# Shaping a minibinder for RsfS, mutant by mutant

The target is the ribosomal silencing factor RsfS from Pseudomonadota.

Target sequence: MNLEEMKAAVVDALEDVKATDINVIDVSEMTSLTSCMIIASGSSNRQTKALADNVQKKLKEKGADINGVEGEREGEWVLVDLGDIVVHIMLPATRDYYNLEQLWGAAESRRHNAKAAG

Starting minibinder sequence: MSLENAIAIFRFFEGSTSPTKILAFLEIFLANNGFSDEELDELYRVLSEIFPSLRDEFEKIIEEFKQ

Every structure and every effect on binding described here comes from computation, not from experiment.

## Alanine 24 to glutamate, glutamate 27 to alanine

Do these two substitutions in the binder's second helix weaken or strengthen binding? They weaken it, by prediction. Neither the starting design nor the mutant can be placed reliably on the target, so contacts offer no explanation. The starting design remains the reference, the best design so far, on which the next mutant is built.

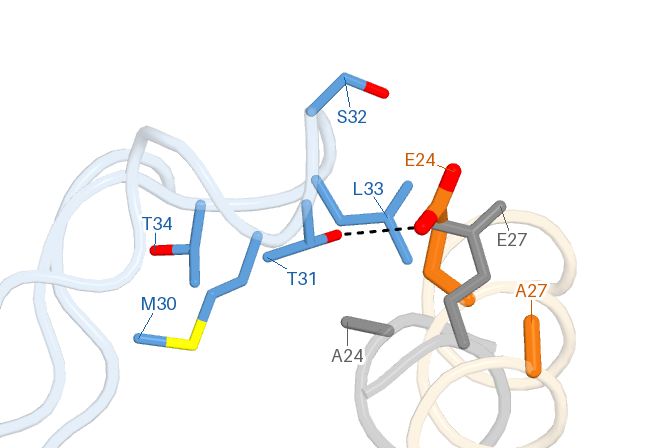
Alanine 24 to glutamate and glutamate 27 to alanine near target Met30 to Thr34, with old side chains gray, new ones orange and target residues blue. In every panel, a dashed line is a polar contact in that particular model; the discussion ignores those that don't recur across predictions.

## Serine 18 to leucine, glutamate 27 to glutamine

Should this pair be avoided? No, it boosts predicted binding, and the mutant becomes the reference. The binder now has a defined position: its loop residue Leu18 lies against target Gly68 and Glu70, while its Gln27 touches and hydrogen-bonds to target Thr31. Leucine offers more surface to bury than serine, but either substitution could be responsible.

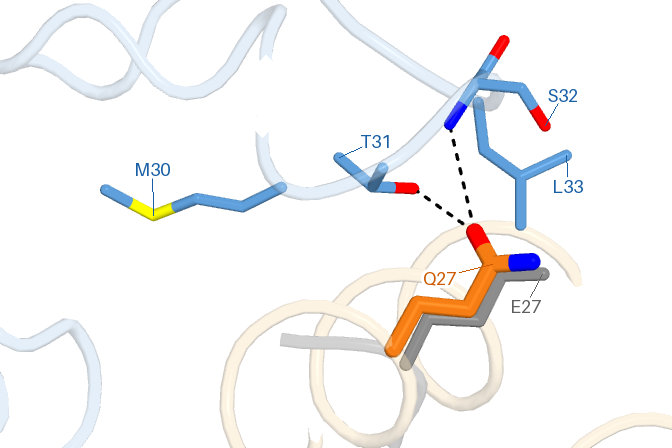
Glutamate 27 to glutamine, with target Met30, Thr31, Ser32 and Leu33.

## Threonine 20 to tyrosine, isoleucine 28 to leucine

After these second-helix substitutions, how well does the binder bind? Less well, the prediction says, and its placement becomes uncertain. In the reference, Thr20 touches target Leu33, and Ile28 nestles among target Val27, Met30, Thr31 and Trp104. Tyrosine may be too bulky, or leucine may branch in a way that fits this largely hydrophobic patch poorly.

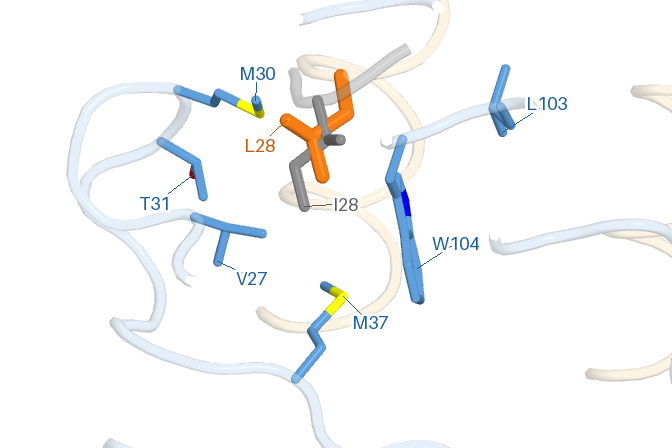
Isoleucine 28 to leucine, with target Val27, Met30, Thr31, Met37, Leu103 and Trp104.

## Phenylalanine 13 to asparagine

Is it true that asparagine at position 13 would cost some binding? True, predicted binding is lost. From the binder's first helix, Phe13 rests against target Glu70, Trp77 and Leu79, whereas the mutant has no dependable placement. A small polar amide probably cannot replace an aromatic ring against tryptophan and leucine.

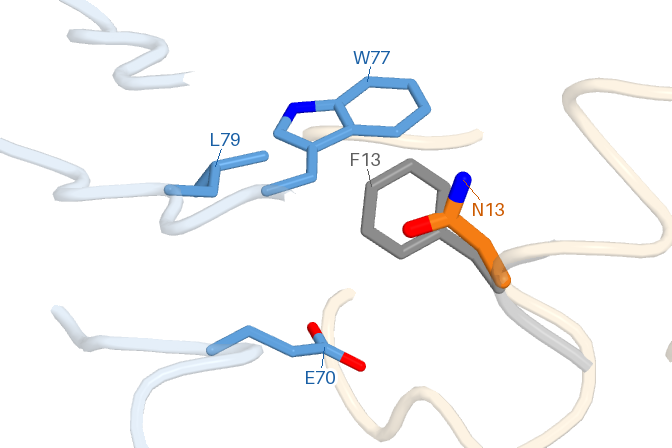
Phenylalanine 13 to asparagine, overlaid on the earlier design's pose, with target Glu70, Trp77 and Leu79.

## Lysine 21 to valine

Does valine at position 21 weaken or strengthen binding? It strengthens modelled binding and joins the reference. Lys21, in the binder's second helix, touches target Asp81 and Val86 and forms a salt bridge with the aspartate. Valine gives up the bridge, keeps both neighbors and adds target Leu79. Binder Leu18 also reaches target Asp81, though binder Ile9 leaves target Leu103. Compact hydrophobic packing seems worth more here than the charge pair.

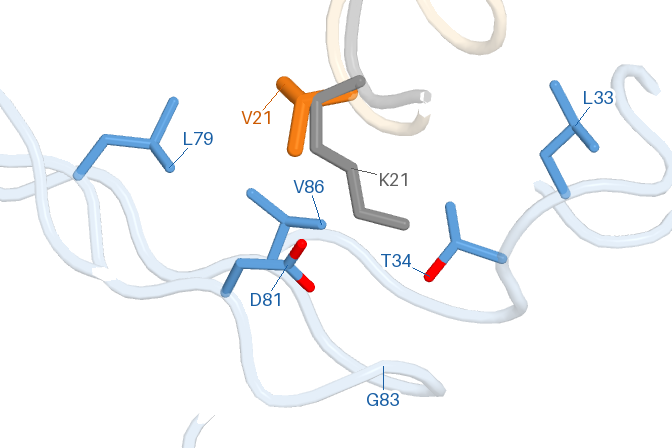
Lysine 21 to valine, with target residues including Leu79, Asp81 and Val86.

## Phenylalanine 12 to valine, alanine 24 to tyrosine

Is this a combination to avoid? Yes, computed binding drops. Val12, in the binder's first helix, keeps the phenylalanine's contacts with target Trp77 and Tyr98. Binder Tyr24 keeps target Thr31 and Leu33, adds Thr34, Met37 and Val86, and hydrogen-bonds to His88.

Other contacts shift, however: binder Ile9, Leu18 and Val21 lose target Leu100, Asp81 and Val86, respectively. The large ring may displace its neighbors, or the smaller valine may cover its site less well. Extra contacts at one position need not improve the whole interface.

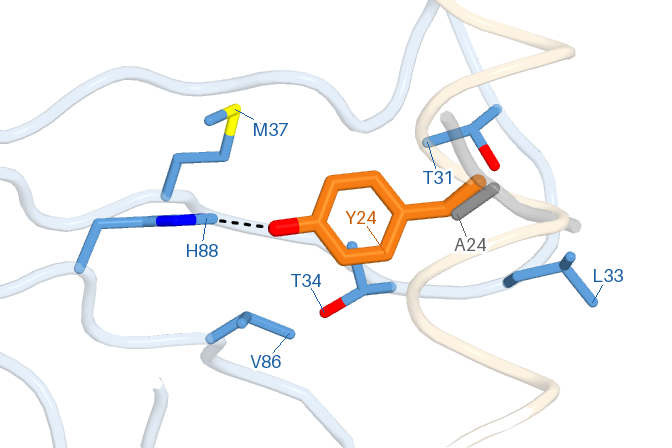
Alanine 24 to tyrosine, with target Thr31, Leu33, Thr34, Met37, Val86 and His88.

## Glutamine 27 to glutamate

With glutamate back at position 27, how well does the binder bind? About as well as before, by prediction, so the reference keeps glutamine. Both side chains touch target Thr31 and Leu33 and hydrogen-bond to Thr31 and the Ser32 backbone. Charge appears to matter little here, which hints that binder Leu18 drove the earlier paired gain.

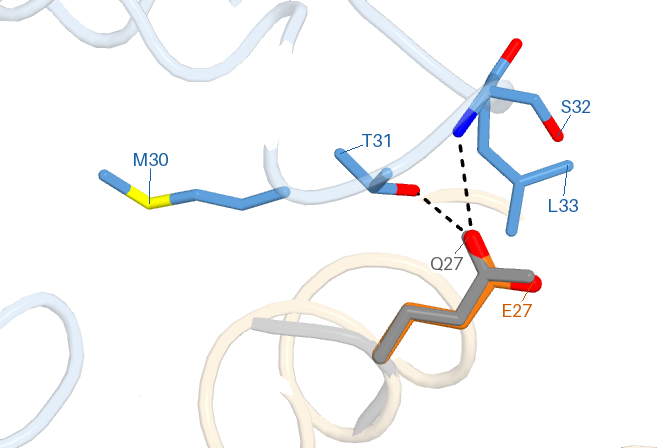
Glutamine 27 to glutamate, with target Met30, Thr31, Ser32 and Leu33.

## Threonine 17 to lysine

True or false: lysine at position 17 would cost the binder some binding? False, it gains predicted binding, and lysine is carried forward. This loop position loses its side-chain hydrogen bond to target Glu70 but keeps the backbone one, while binder Asn32 picks up target Ala106. A positive charge may suit the acidic surroundings, although no salt bridge appears.

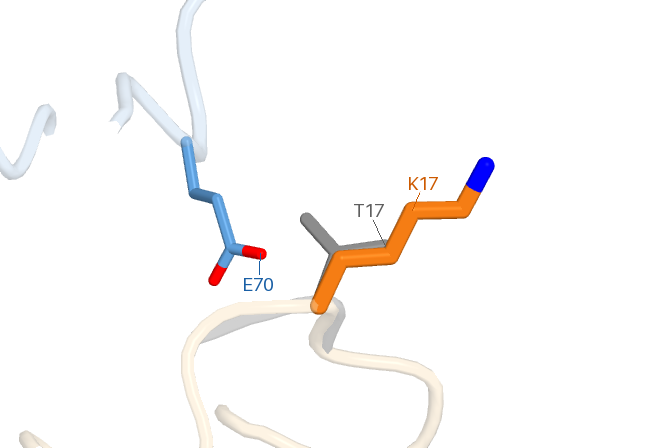
Threonine 17 to lysine, with target Glu70.

## Phenylalanine 25 to glutamine, isoleucine 28 to lysine

Do these substitutions weaken or strengthen binding? They weaken predicted binding greatly, and the mutant finds no convincing place on the target. In the reference's second helix, Phe25 and Ile28 both meet target Leu103 and Trp104; the former also touches His88, and the latter Val27, Met30 and Thr31. Burying an amide and a charge against this mostly nonpolar surface is probably costly, though their shares cannot be separated.

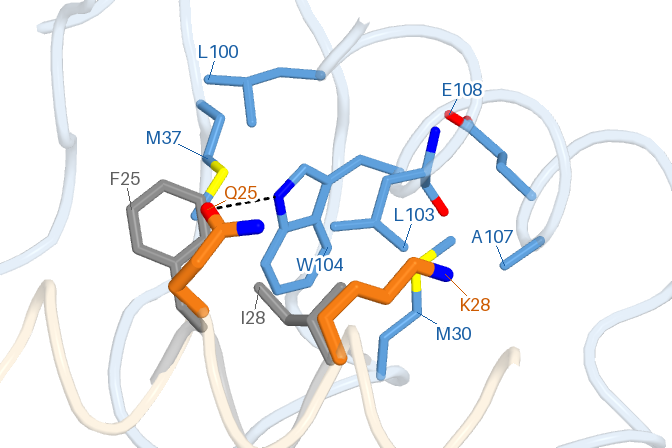
Phenylalanine 25 to glutamine and isoleucine 28 to lysine, with target residues including Met30, Leu103 and Trp104.

## Leucine 18 to alanine

Should alanine at position 18 be avoided? Yes, binding is expected to fall. The binder's leucine spans target Gly68, Glu70 and Asp81, whereas alanine reaches only Glu70, with which its backbone forms a hydrogen bond. Binder Asn32 also loses target Ala106. The loop seems to benefit from a side chain long enough to lie across the target's strands.

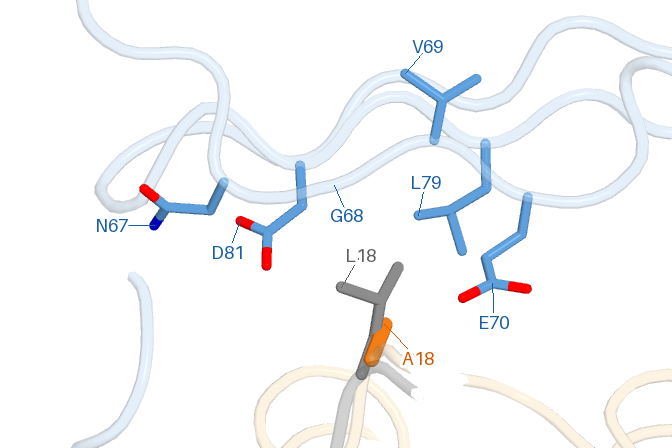
Leucine 18 to alanine, with target residues including Gly68, Glu70 and Asp81.

## Phenylalanine 25 to methionine

With methionine at position 25, how well does the binder bind? Better than before, by prediction, making this the new reference. Phenylalanine lies against target His88, Leu103 and Trp104, while methionine only grazes His88. Elsewhere, binder Phe12, Leu18 and Ile28 gain target Glu76, Leu79 and Met37, respectively, and binder Val21 loses Leu79. The local contacts do not explain the gain; perhaps a flexible hydrophobic chain lets its neighbors settle.

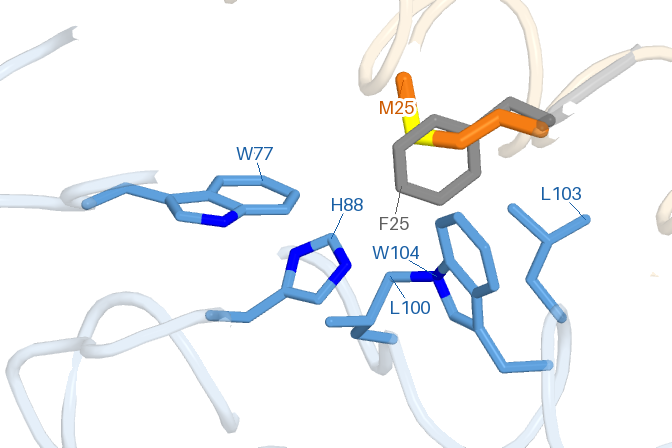
Phenylalanine 25 to methionine, with target Trp77, His88, Leu100, Leu103 and Trp104.

## Phenylalanine 12 to lysine, alanine 31 to tyrosine

Is it true that this pair would cost some binding? No, modelled binding improves, and both substitutions enter the reference. Binder Lys12 still lies along target Trp77 and Tyr98, and turns a simple contact with Glu76 into a salt bridge. In the second helix, binder Tyr31 reaches target Glu29 as well as the Met30 that alanine touches. Binder Thr20 regains target Leu33, and binder Asn32 hydrogen-bonds to the backbone of target Leu103. Either substitution, or both, may supply the benefit.

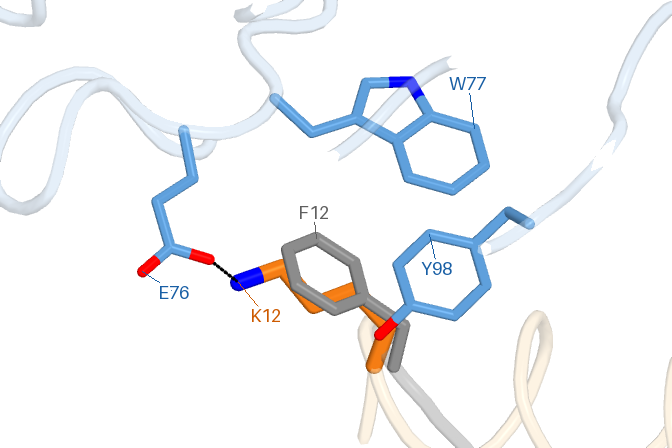
Phenylalanine 12 to lysine, with target Glu76, Trp77 and Tyr98.

## Isoleucine 9 to valine, glutamine 27 to glutamate

Do these substitutions weaken or strengthen binding? They weaken computed binding. Binder Glu27 keeps all of glutamine's contacts. Val9, in the binder's first helix, holds target Trp77 and Tyr98 but trades Leu100 for Leu103, which binder Met25 and Ile28 both lose, among other shifts. Since glutamate alone is neutral in an earlier reference, valine is the likelier cause.

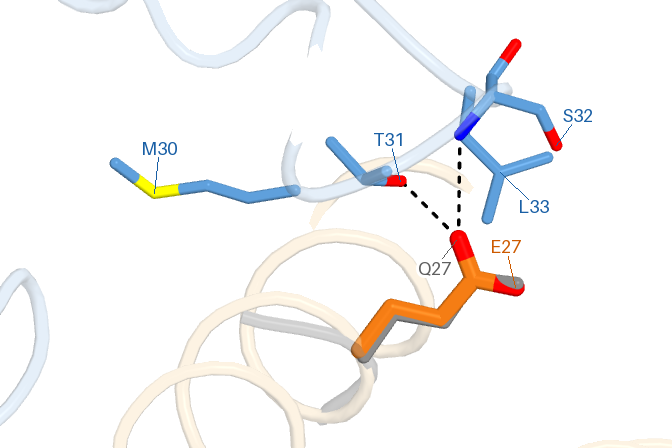
Glutamine 27 to glutamate, beside target Met30 to Leu33.

## Asparagine 5 to glutamine

Should glutamine at position 5 be avoided? Not necessarily; it is predicted to be neutral, and the reference stays. Asn5, in the binder's first helix, has no lasting contact with the target, and the longer glutamine merely brushes target Asn99 and Gln102, apparently too lightly to matter.

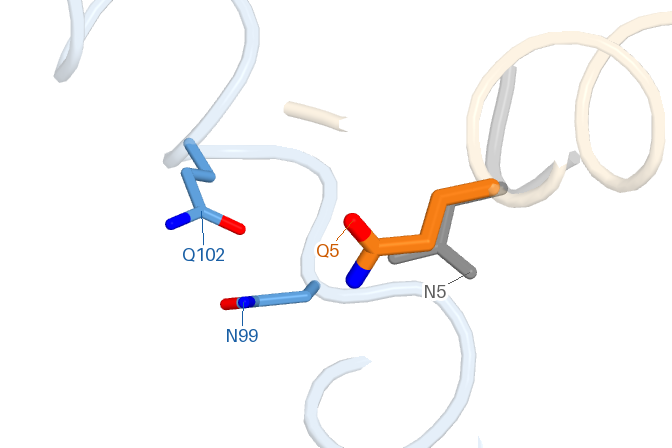
Asparagine 5 to glutamine, with target Asn99 and Gln102.

## Isoleucine 9 to valine, glutamate 38 to aspartate

With both side chains shortened, how well does the binder bind? Less well than the reference, by prediction. Position 38, in its third helix, makes no persistent target contact in either form. Binder Val9 again swaps target Leu100 for Leu103, binder Met25 and Ile28 lose that Leu103, and binder Thr20 loses target Leu33. Suspicion again falls on valine.

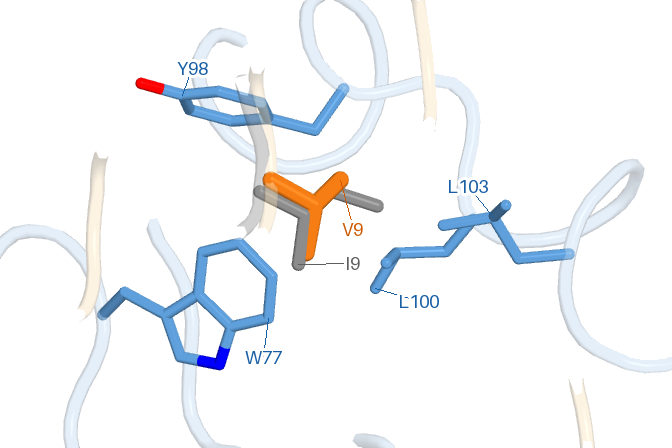
Isoleucine 9 to valine, with target Trp77, Tyr98, Leu100 and Leu103.

## Isoleucine 9 to valine

True or false: valine at position 9 would, on its own, cost some binding? True, predicted binding falls. This time valine touches the same target residues as isoleucine: Trp77, Tyr98 and Leu100. Yet binder Thr20 still loses target Leu33, and binder Met25 and Ile28 lose target Leu103. That last loss is common to every Val9 mutant, suggesting that isoleucine's extra carbon helps seat the neighboring helix.

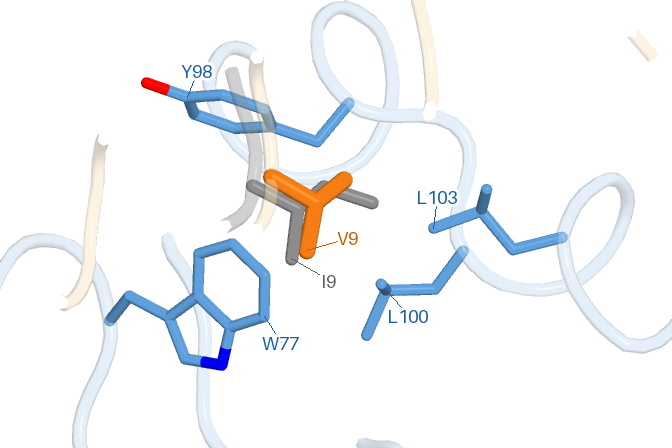
Isoleucine 9 to valine, among target Trp77, Tyr98, Leu100 and Leu103.

## Isoleucine 50 to leucine

Does leucine at position 50 weaken or strengthen binding? Neither; modelled binding is steady, and the reference is unchanged. Neither residue makes a stable target contact from the binder's third helix, so this conservative swap probably leaves the interface alone.

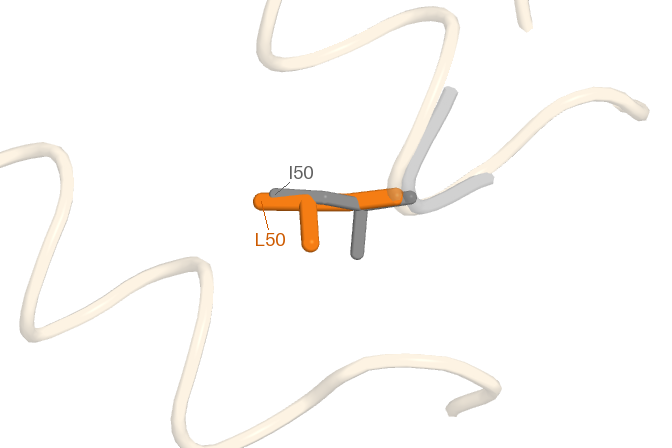
Isoleucine 50 to leucine, with no target residue near enough to draw.

## What RsfS wants from a binder

The best design overall carries Lys12, Lys17, Leu18, Val21, Met25, Gln27 and Tyr31. It is predicted to bind far better than the starting design, with a confidently modelled interface.

Final sequence: MSLENAIAIFRKFEGSKLPTVILAMLQIFLYNNGFSDEELDELYRVLSEIFPSLRDEFEKIIEEFKQ

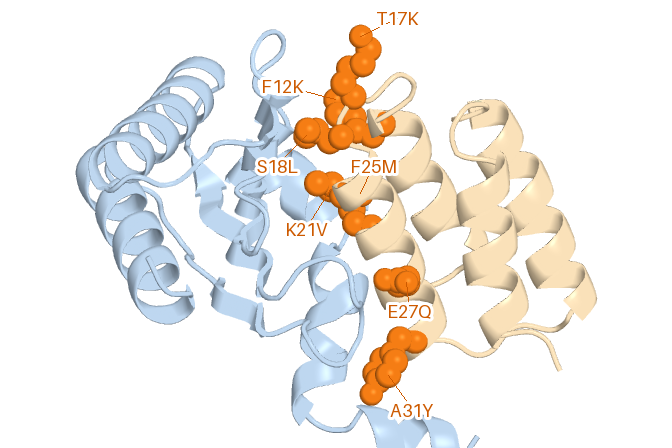
The final complex, with the target pale blue, the binder pale orange and side chains that differ from the start as orange spheres.

The predictions favor a hydrophobic center. Binder Ile9 and aromatic Phe13 together cover target Trp77, Leu79, Tyr98 and Leu100. Flexible Met25 and Phe29 on the binder meet target Leu103, while binder Ile28 fills the patch around target Val27, Met30 and Trp104. Over the target's strands near Asp81, leucine is favored over alanine at binder position 18, and valine over lysine at 21.

Around this center, they favor polar partners: binder Lys12 for target Glu76, binder Ser16 and the backbone of Lys17 and Leu18 for target Glu70, and glutamine or glutamate at 27 for target Thr31 and Ser32. Binder Tyr31 covers target Glu29 and Met30, though it and Lys12 are tested only together.

They disfavor shortening binder Ile9 or Leu18, putting asparagine at 13, and above all making 25 and 28 polar together. Tyrosine at 20 or 24 is suspect, on the evidence of paired substitutions only. Conservative changes at the fringe or away from the target, as at 5 and 50, make little predicted difference.